Scientist: The target is the bacterial 16S/23S rRNA (cytidine-2'-O)-methyltransferase TlyA, with this sequence: MAKDRVDVILTKRGLAPSRERAKALIMAGQIYVETERIIKPDKVIDDDAAIEIKGSPIPYVSFGGVKLAKALAAFGIDATGKEAMDIGSSTGGFVDCLLKAGAAFVYAIDVGTHQLHESLRKDDRIVVKENVNARYLTFEDVGRTFDIITIDVSFISLKKILPVVTPFMKDGACVISLLKPQFEVGRYEVGKGGIVRDTEKIRRVIDDIKEYGTALGLWPVGEVESPREKEKKNREYFVLWELRESRSLSGFLPA

The starting design is a minibinder of 65 residues: MTKEQKMLKKIQERYREEFGKDMPADALLFFLYLMPEDMSLEEHYDEVVKNRDKYRKEFEEFMKQ

In silico complex, binder last:
């Protein structure tokens, strides 16, 4: 029966993109072979052994980093040297992703306090703004503009956040918002188990948010479904926005 | 500080005093999401804390989906 190192087998099966990444997953304790946890990358196993990846294979402080990484790749966004603001930072998955993608710094906006992962709190590239409900964020709270603005909030409609972020956008900036359909409906509809499984209603919600953003001068130029940590989790969707000059402004003072 | 920031700080001070830690961001957002228009912050806080097992279960069920 053929045998090989677990890190080689993970790579051969496409469960990791390289042996270095396979070793990281194994050493993080995320690999189980025949229900036994394996933490040594050089452990020899049968080539046909059953392998499970348990826990998130997360190169970030939280699964939020995996979500944003997919969005950046799908939208073709190069964060190298970019100045970013993250709204709804929590433990810092998006912050971590932006920094690992090469962002020069990140302003981390959070309604809570002491939520940011300790490793990120020590990072000089992060400016932490805690005790800030993003729907009431003012320019004075931050005092600057950004190339990339990310939004990941729960229990608040994007309609409350999108108007707040436009003053923070540089020329050519983009906004990457995580739309969570269950938070875009009335409070009473959420109490009925949400809209997570009705694909037609989800589409109407997404289109409604896109139309709302367009009225603000934010053009929806991309959409991608976010990965889910587990299949039974709610479906979520990234929308990429770019600011465009409003025709209403040009009509206000005719040429 | 804005009016909103003062309110959030007051919530966290009461929570920390009672539970020894800050309220997590998602829980705080859930707390604010549930707040009735006709109830004061302190009335709402007292209601939620008094019934915290109910609200914790509701929050967990909501987030599990």
């Amino acid at each position: 029966m053929a045998k090989d190192r677990v890190d080689v087998i993970l790579t051969k099966r496409g469960l990791a993109p390289s042996r270095e990444r396979a070793k990281a997953l194994i050493m993080a304790g995320q690999i189980y072979v025949e229900t036994e946890r394996i933490i040594k990358p050089d452990k020899v196993i049968d080539d046909d052994a059953a392998i499970e990846i348990k826990g998130s294979p997360i190169p970030y402080v939280s699964f939020g980093g995996v979500k944003l990484a997919k969005a950046l790749a799908a939208f073709g966004i190069d964060a190298t040297g970019k100045e970013a603001m993250d709204i709804g930072s929590s433990t810092g998955g998006f912050v971590d992703c932006l920094l690992k993608a090469g962002a020069a710094f990140v302003y981390a906006i959070d309604v809570g306090t002491h939520q940011l992962h300790e490793s990120l709190r020590k990072d000089d590239r992060i400016v932490v703004k805690e005790n800030v409900n993003a729907r009431y964020l003012t320019f004075e709270d931050v005092g600057r503009t950004f190339d990339i603005i990310t939004i990941d909030v729960s229990f608040i409609s994007l309609k409350k956040i999108l108007p707040v972020v436009t003053p923070f956008m540089k020329d050519g900036a983009c906004v990457i918002s995580l739309l969570k359909p269950q938070f875009e409906v009335g409070r009473y509809e959420v109490g009925k188990g949400g809209i997570v499984r009705d694909t037609e209603k989800i589409r109407r919600v997404i289109d409604d948010i896109k139309e709302y953003g367009t009225a603000l001068g934010l053009w929806p130029v991309g959409e991608v479904e976010s990965p889910r940590e587990k299949e039974k989790k709610n479906r979520e969707y990234f929308v990429l926005w770019e600011l465009r000059e409003s025709r209403s402004l040009s009509g206000f003072l005719p040429a | 500080m804005t009016k909103e920031q003062k309110m959030l700080k007051k919530i966290q001070e009461r929570y920390r005093e009672e539970f020894g830690k800050d309220m997590p961001a998602d829980a705080l957002l859930f707390f604010l999401y549930l707040m009735p228009e006709d109830m004061s912050l302190e009335e709402h806080y007292d209601e939620v804390v008094k019934n915290r097992d109910k609200y914790r279960k509701e929050f967990e069920e909501f987030m599990k989906q």

How does it sit on the target?

Colleague: It has three helices, but the calculation finds no reliable placement for it on TlyA. Every structure and outcome we discuss is predicted, and none rests on measurement.

Scientist: Each step is compared with the best design so far, the reference. What about Tyr33Ile, in the binder's second helix?

Colleague: Tyr33 has no assignable partners in the starting design. The variant ranks worse, and its placement is also uncertain. Losing the aromatic ring or its hydroxyl may matter, but there are no contacts to check that against.

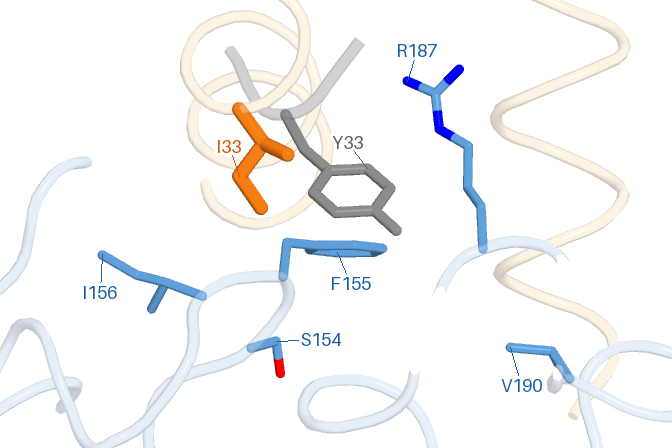
Binder substitution Tyr33Ile, with the old side chain in gray, the new one in orange and target residues, including Phe155, Ile156 and Arg187, in blue. The close-ups each come from a single predicted structure, whose polar contacts are dashed; a bond that most other predictions lack is treated as absent in the text.

Scientist: And Gln5Met in the first helix, together with Met35Gln in a loop?

Colleague: Neither original residue can be placed against the target. Computed binding goes down, and the binder remains unsettled. A polar amide and a hydrophobic side chain trade places here, and their effects cannot be separated.

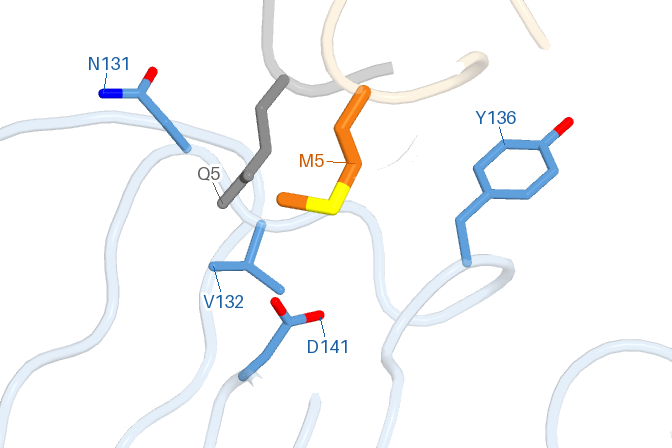
Gln5Met on the binder, with target residues Asn131, Val132 and Tyr136.

Scientist: Asp26Glu, in the second helix, keeps the charge and adds a methylene. What happens?

Colleague: What Asp26 touches is unknown at this stage. The substitution is disfavored by the calculation, with no dependable pose emerging. Since both side chains are acidic, I infer that length or shape matters here.

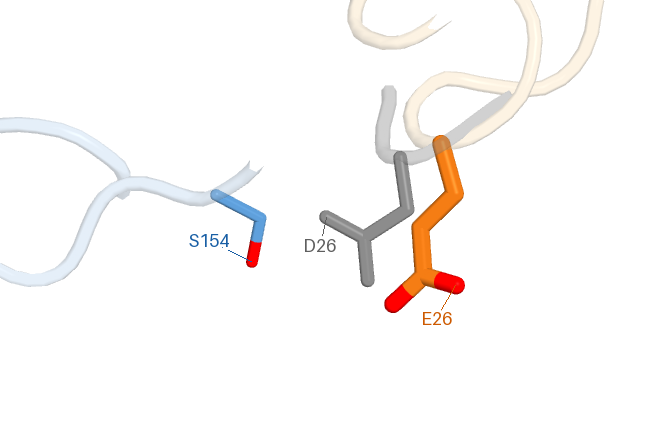
Asp26Glu on the binder, beside target Ser154.

Scientist: What does Lys9Asn do in the first helix?

Colleague: Lys9 likewise has no established partner. The ranking stays about the same, so the starting design remains the reference. The variant has no clear placement either, which leaves us little to learn about swapping this positive charge for a short amide.

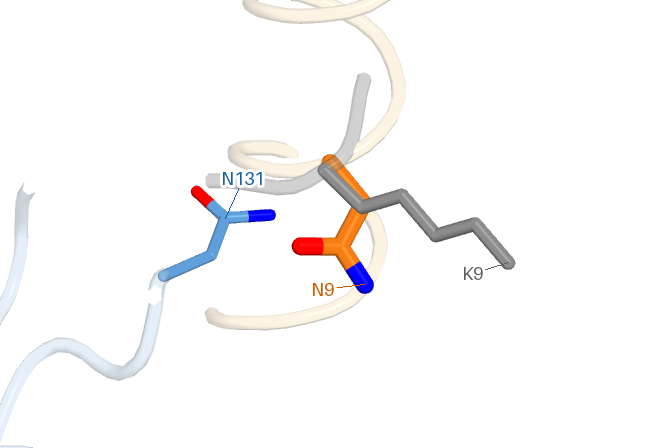
Lys9Asn on the binder, with target Asn131.

Scientist: How about Met23Leu, in the loop before the second helix?

Colleague: Met23's contacts are unresolved, and with leucine the modelled interaction gets weaker. The pose stays uncertain. Leucine is also hydrophobic but branched, so it might pack differently within the binder, though that is conjecture.

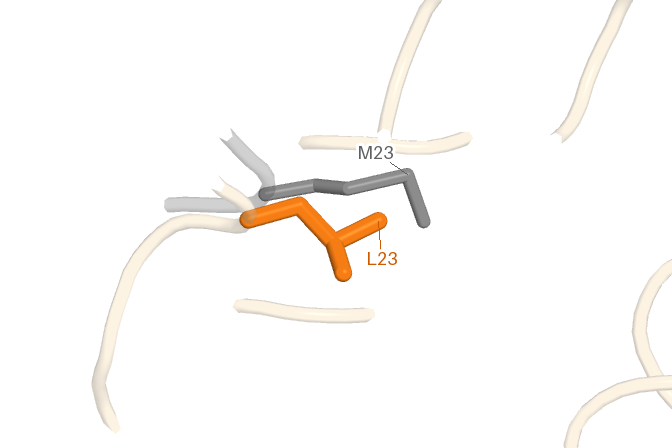
Met23Leu on the binder, with no target residue near enough to draw.

Scientist: Suppose Gln5Met is paired with Ala25Val, in the second helix.

Colleague: I cannot assign contacts to Gln5 or Ala25 in this reference. The pair ranks worse and finds no definite site. Both substitutions add hydrophobic surface, and valine suits a helix less well than alanine, but either could be responsible.

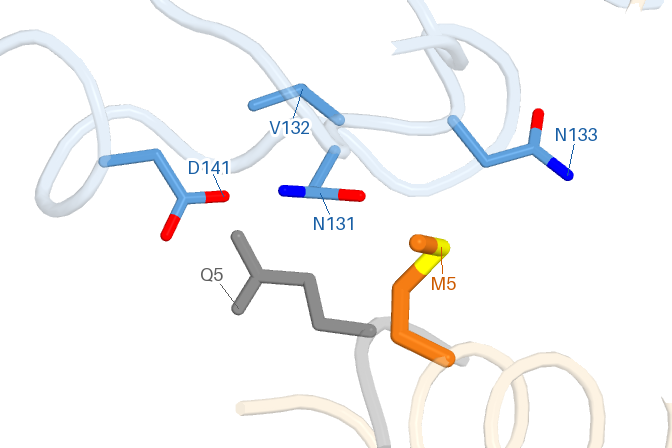
Gln5Met on the binder, with target residues Asn131, Val132 and Asn133.

Scientist: And Met35Leu alone, in the loop after the second helix?

Colleague: Met35 has no known partner on TlyA. Predicted binding goes down. With the variant's position just as doubtful, contacts do not explain why.

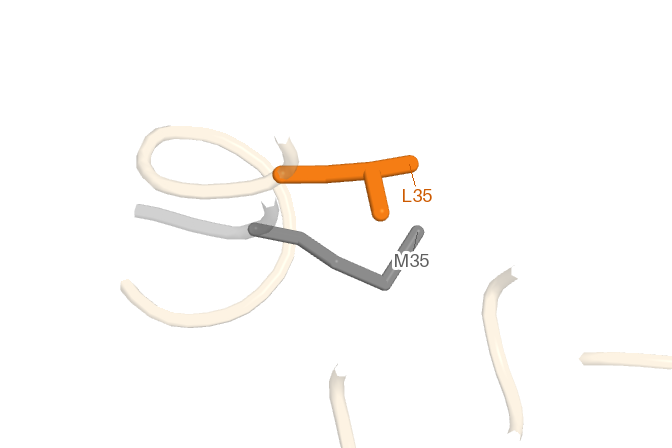
Met35Leu on the binder, with no target residue in drawing range.

Scientist: What about an aromatic ring in the second helix, through Asp26Tyr?

Colleague: Asp26 is still unplaced, and the calculation disfavors tyrosine. No trustworthy pose results. Glutamate and tyrosine are both larger than aspartate, so the position may prefer a compact side chain.

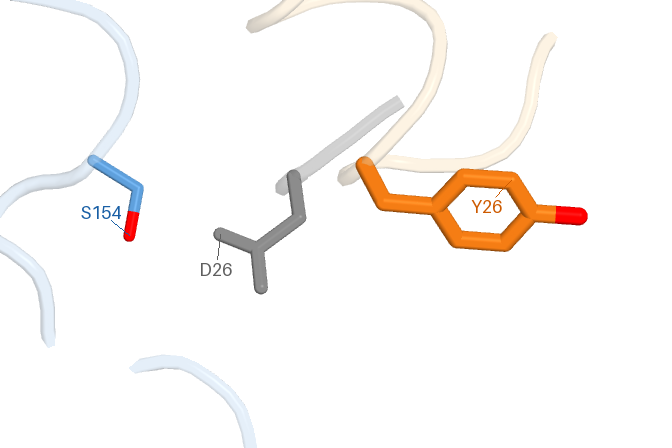
Asp26Tyr on the binder, beside target Ser154.

Scientist: Take Glu42Asp in the third helix with Gln65Leu at the C-terminus. How do they fare?

Colleague: Neither Glu42 nor Gln65 has contacts I can specify. This design ranks better and becomes the reference, carrying both substitutions forward. The binder now has a credible pose, yet neither Asp42 nor Leu65 touches the target consistently. Direct contacts therefore do not explain the gain, and this step cannot tell us whether the shorter acid or the more hydrophobic tail is responsible.

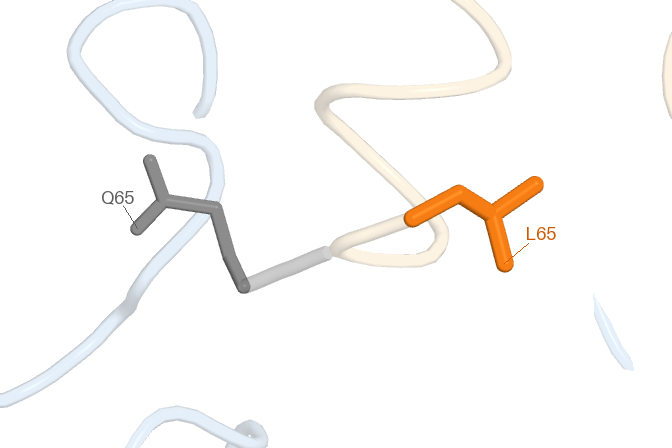
Gln65Leu on the binder, with no target residue close enough to show.

Scientist: From there, what do Glu4Ile and Asp22Tyr do together?

Colleague: Glu4, in the first helix, rests against target Tyr136, while the loop residue Asp22 hydrogen-bonds to target Thr113 and His114. The modelled interaction gets weaker, and the placement becomes unreliable again. Tyrosine probably cannot reproduce the short carboxylate's bonds to that target loop, although the change beside Tyr136 could also contribute.

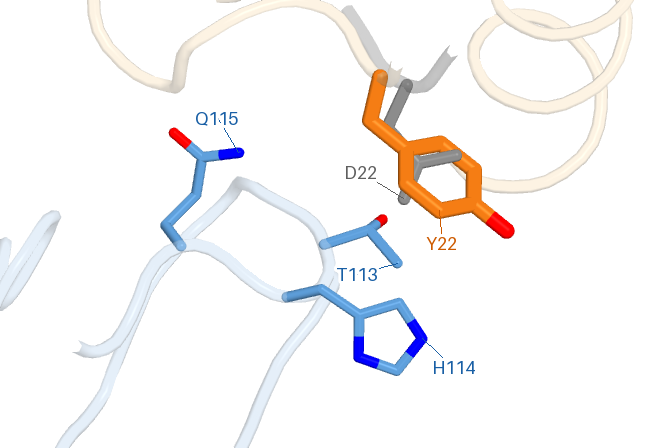
Asp22Tyr on the binder, with target residues Thr113, His114 and Gln115.

Scientist: What about Ala25Ser, in the second helix?

Colleague: Ala25 only brushes target Asp110, Val111, Gly112 and Gln115. With serine, computed binding goes up sharply, and this becomes the reference. Ser25 makes a hydrogen bond to Asp110, on a target strand, and a backbone hydrogen bond with Gln115. The likely reason is that a hydroxyl gives the target's carboxylate a donor while adding very little bulk, turning a glancing contact into a specific one. Nothing else changes, so the gain belongs to this substitution.

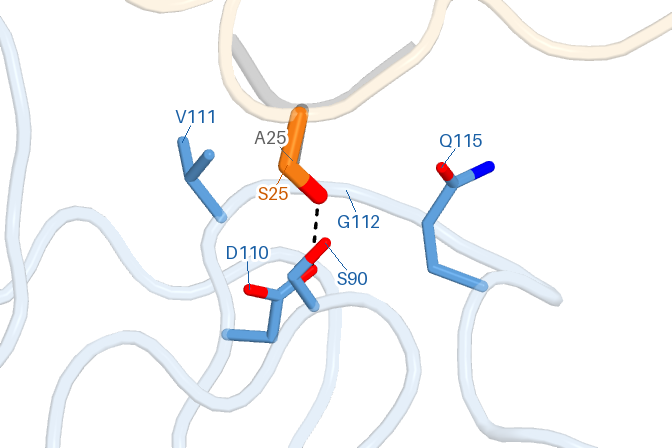
Ala25Ser on the binder, with target residues Asp110, Val111, Gly112 and Gln115.

Scientist: How does Leu28Lys combined with Lys64Ala compare?

Colleague: Leu28, in the second helix, lies against target Val111. Lys64, in the tail, nestles against target Lys233 and Asn234 and has a backbone hydrogen bond with Lys233. The variant ranks far worse and loses its defined pose. Putting a charge against valine is plausibly costly, and alanine lacks the long side chain that lysine offers for packing. I cannot divide the loss between them.

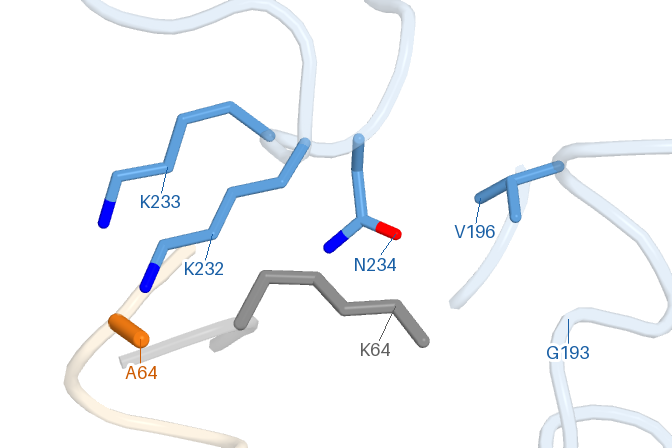
Lys64Ala on the binder, with target residues Lys232, Lys233 and Asn234.

Scientist: Leu65Gln restores the original last residue. What follows?

Colleague: Leu65 just grazes target Lys232 and Lys233. The reversal is disfavored by the calculation, so leucine stays. Gln65 makes light contact with those lysines and with target Gly193 and Asn234, but its binder neighbor Lys64 loses both its backbone hydrogen bond to Lys233 and its packing against Lys233 and Asn234. This isolates a benefit of leucine in the present reference, perhaps through holding the tail where Lys64 can engage.

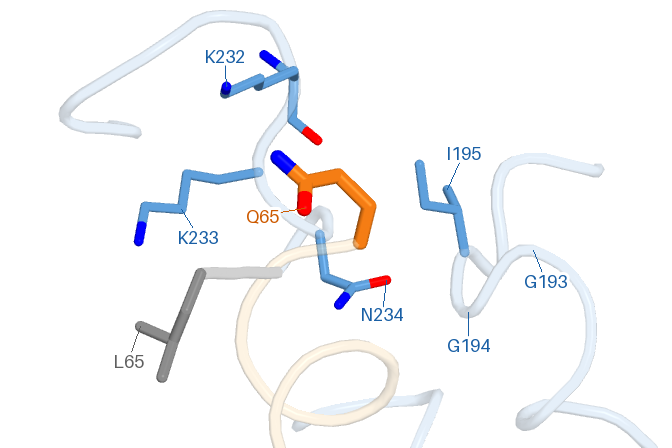
Leu65Gln on the binder, with target residues Gly193, Lys232, Lys233 and Asn234.

Scientist: And Val48His, in the third helix?

Colleague: Val48 has no persistent contact with TlyA. Computed binding goes down. His48 has no such contact either, so the interface offers no explanation. A larger, more polar side chain may disturb how the binder's own helices fit together.

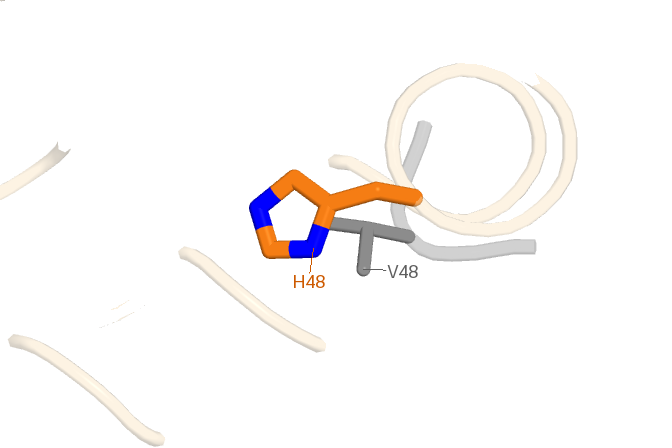
Val48His on the binder, with no target residue near enough to appear.

Scientist: What does Asp26Ser do in the second helix?

Colleague: In this reference, Asp26 hydrogen-bonds to target Ser154. The modelled interaction gets much weaker. Ser26 loses that bond and only skims target Phe155, probably because it is too short to stand in for the carboxylate. Glutamate and tyrosine also rank worse, albeit in the starting design, which suggests that the position needs aspartate's particular combination of reach and chemistry. Being compact is not enough.

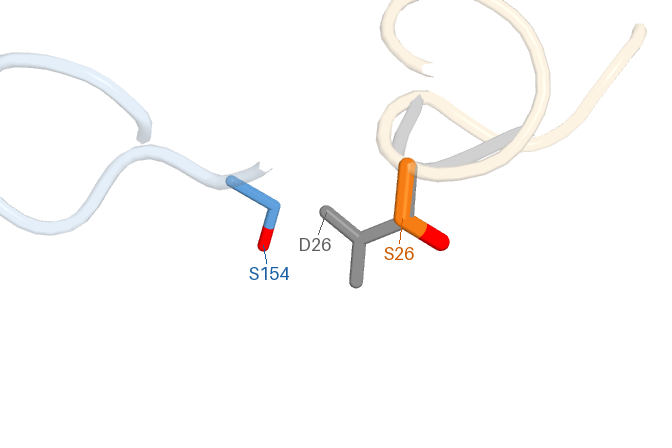
Asp26Ser on the binder, beside target Ser154.

Scientist: Consider Asp22Arg together with Ser25Tyr.

Colleague: Asp22 hydrogen-bonds to target Thr113 and His114 and also leans on Thr113, while Ser25 bonds to target Asp110 and Gln115. The calculation strongly disfavors the pair, and can no longer place the binder with confidence. Arginine reverses the charge and reaches much farther, and tyrosine puts a ring where a small residue fits. Either could disrupt this patch of hydrogen bonds.

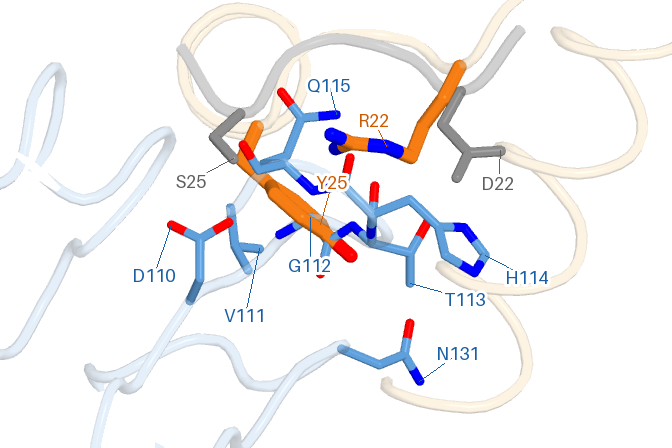
Ser25Tyr and Asp22Arg on the binder, with target residues Asp110, Thr113, His114 and Gln115.

Scientist: And Gln5Glu with Ser25Ala?

Colleague: Gln5 has a backbone hydrogen bond with target Asn131, and Ser25 has its bonds to Asp110 and Gln115. Computed binding goes down steeply, leaving no reliable pose. Removing the serine hydroxyl probably accounts for much of that, given the effect of Ala25Ser alone. The new negative charge at position 5 may add to the loss, but it is never examined separately.

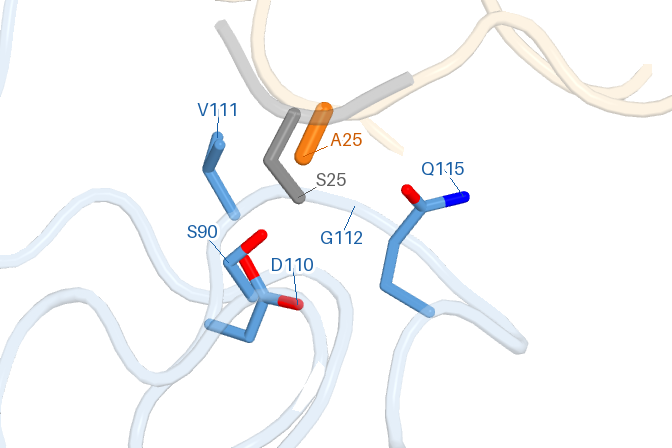
Ser25Ala on the binder, with target residues Asp110, Val111, Gly112 and Gln115.

Scientist: Which design comes out best overall?

Colleague: The one carrying Ala25Ser, Glu42Asp and Gln65Leu. It ranks far better than the start, and its interface is predicted with confidence. Its sequence is: MTKEQKMLKKIQERYREEFGKDMPSDALLFFLYLMPEDMSLDEHYDEVVKNRDKYRKEFEEFMKL

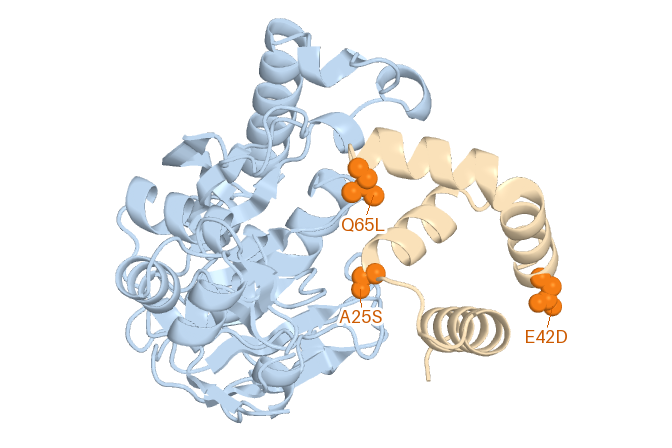
The whole final complex, with the target in pale blue, the binder in pale orange and the side chains from Ala25Ser, Glu42Asp and Gln65Leu as orange spheres.

Scientist: So what does this target want from a binder?

Colleague: The predictions favor short polar side chains around the start of the binder's second helix. The clearest cases are serine at 25, facing target Asp110 and Gln115, and aspartate at 26, facing target Ser154. Binder Asp22 extends that patch to target Thr113 and His114, although it is only ever changed alongside another residue.

Beside it, the model shows a hydrophobic surface. Binder Leu8, Leu28 and Leu29 cover target Val111, while binder Leu29, Phe30, Tyr33, Phe59, Phe62 and Met63 gather around target Phe155. At the edges, binder Glu58 forms a salt bridge with target Arg187, and binder Glu4 and Gln5 meet target Tyr136 and Asn131, respectively. Most of these roles are read from the structure alone. In the tail, the calculation favors leucine over glutamine at 65, apparently helping Lys64 stay against target Lys233 and Asn234.

Scientist: And what should a designer avoid?

Colleague: The predictions disfavor lengthening or shortening Asp26 and trading Tyr33's ring for isoleucine. With less certainty, because the evidence comes from paired substitutions, they also disfavor bulk at 22 or 25 and a positive charge at 28. Even a position away from the target, such as Val48, can matter. Overall, they favor keeping the leucine and aromatic surface intact, with small, closely matched hydrogen-bonding side chains beside it.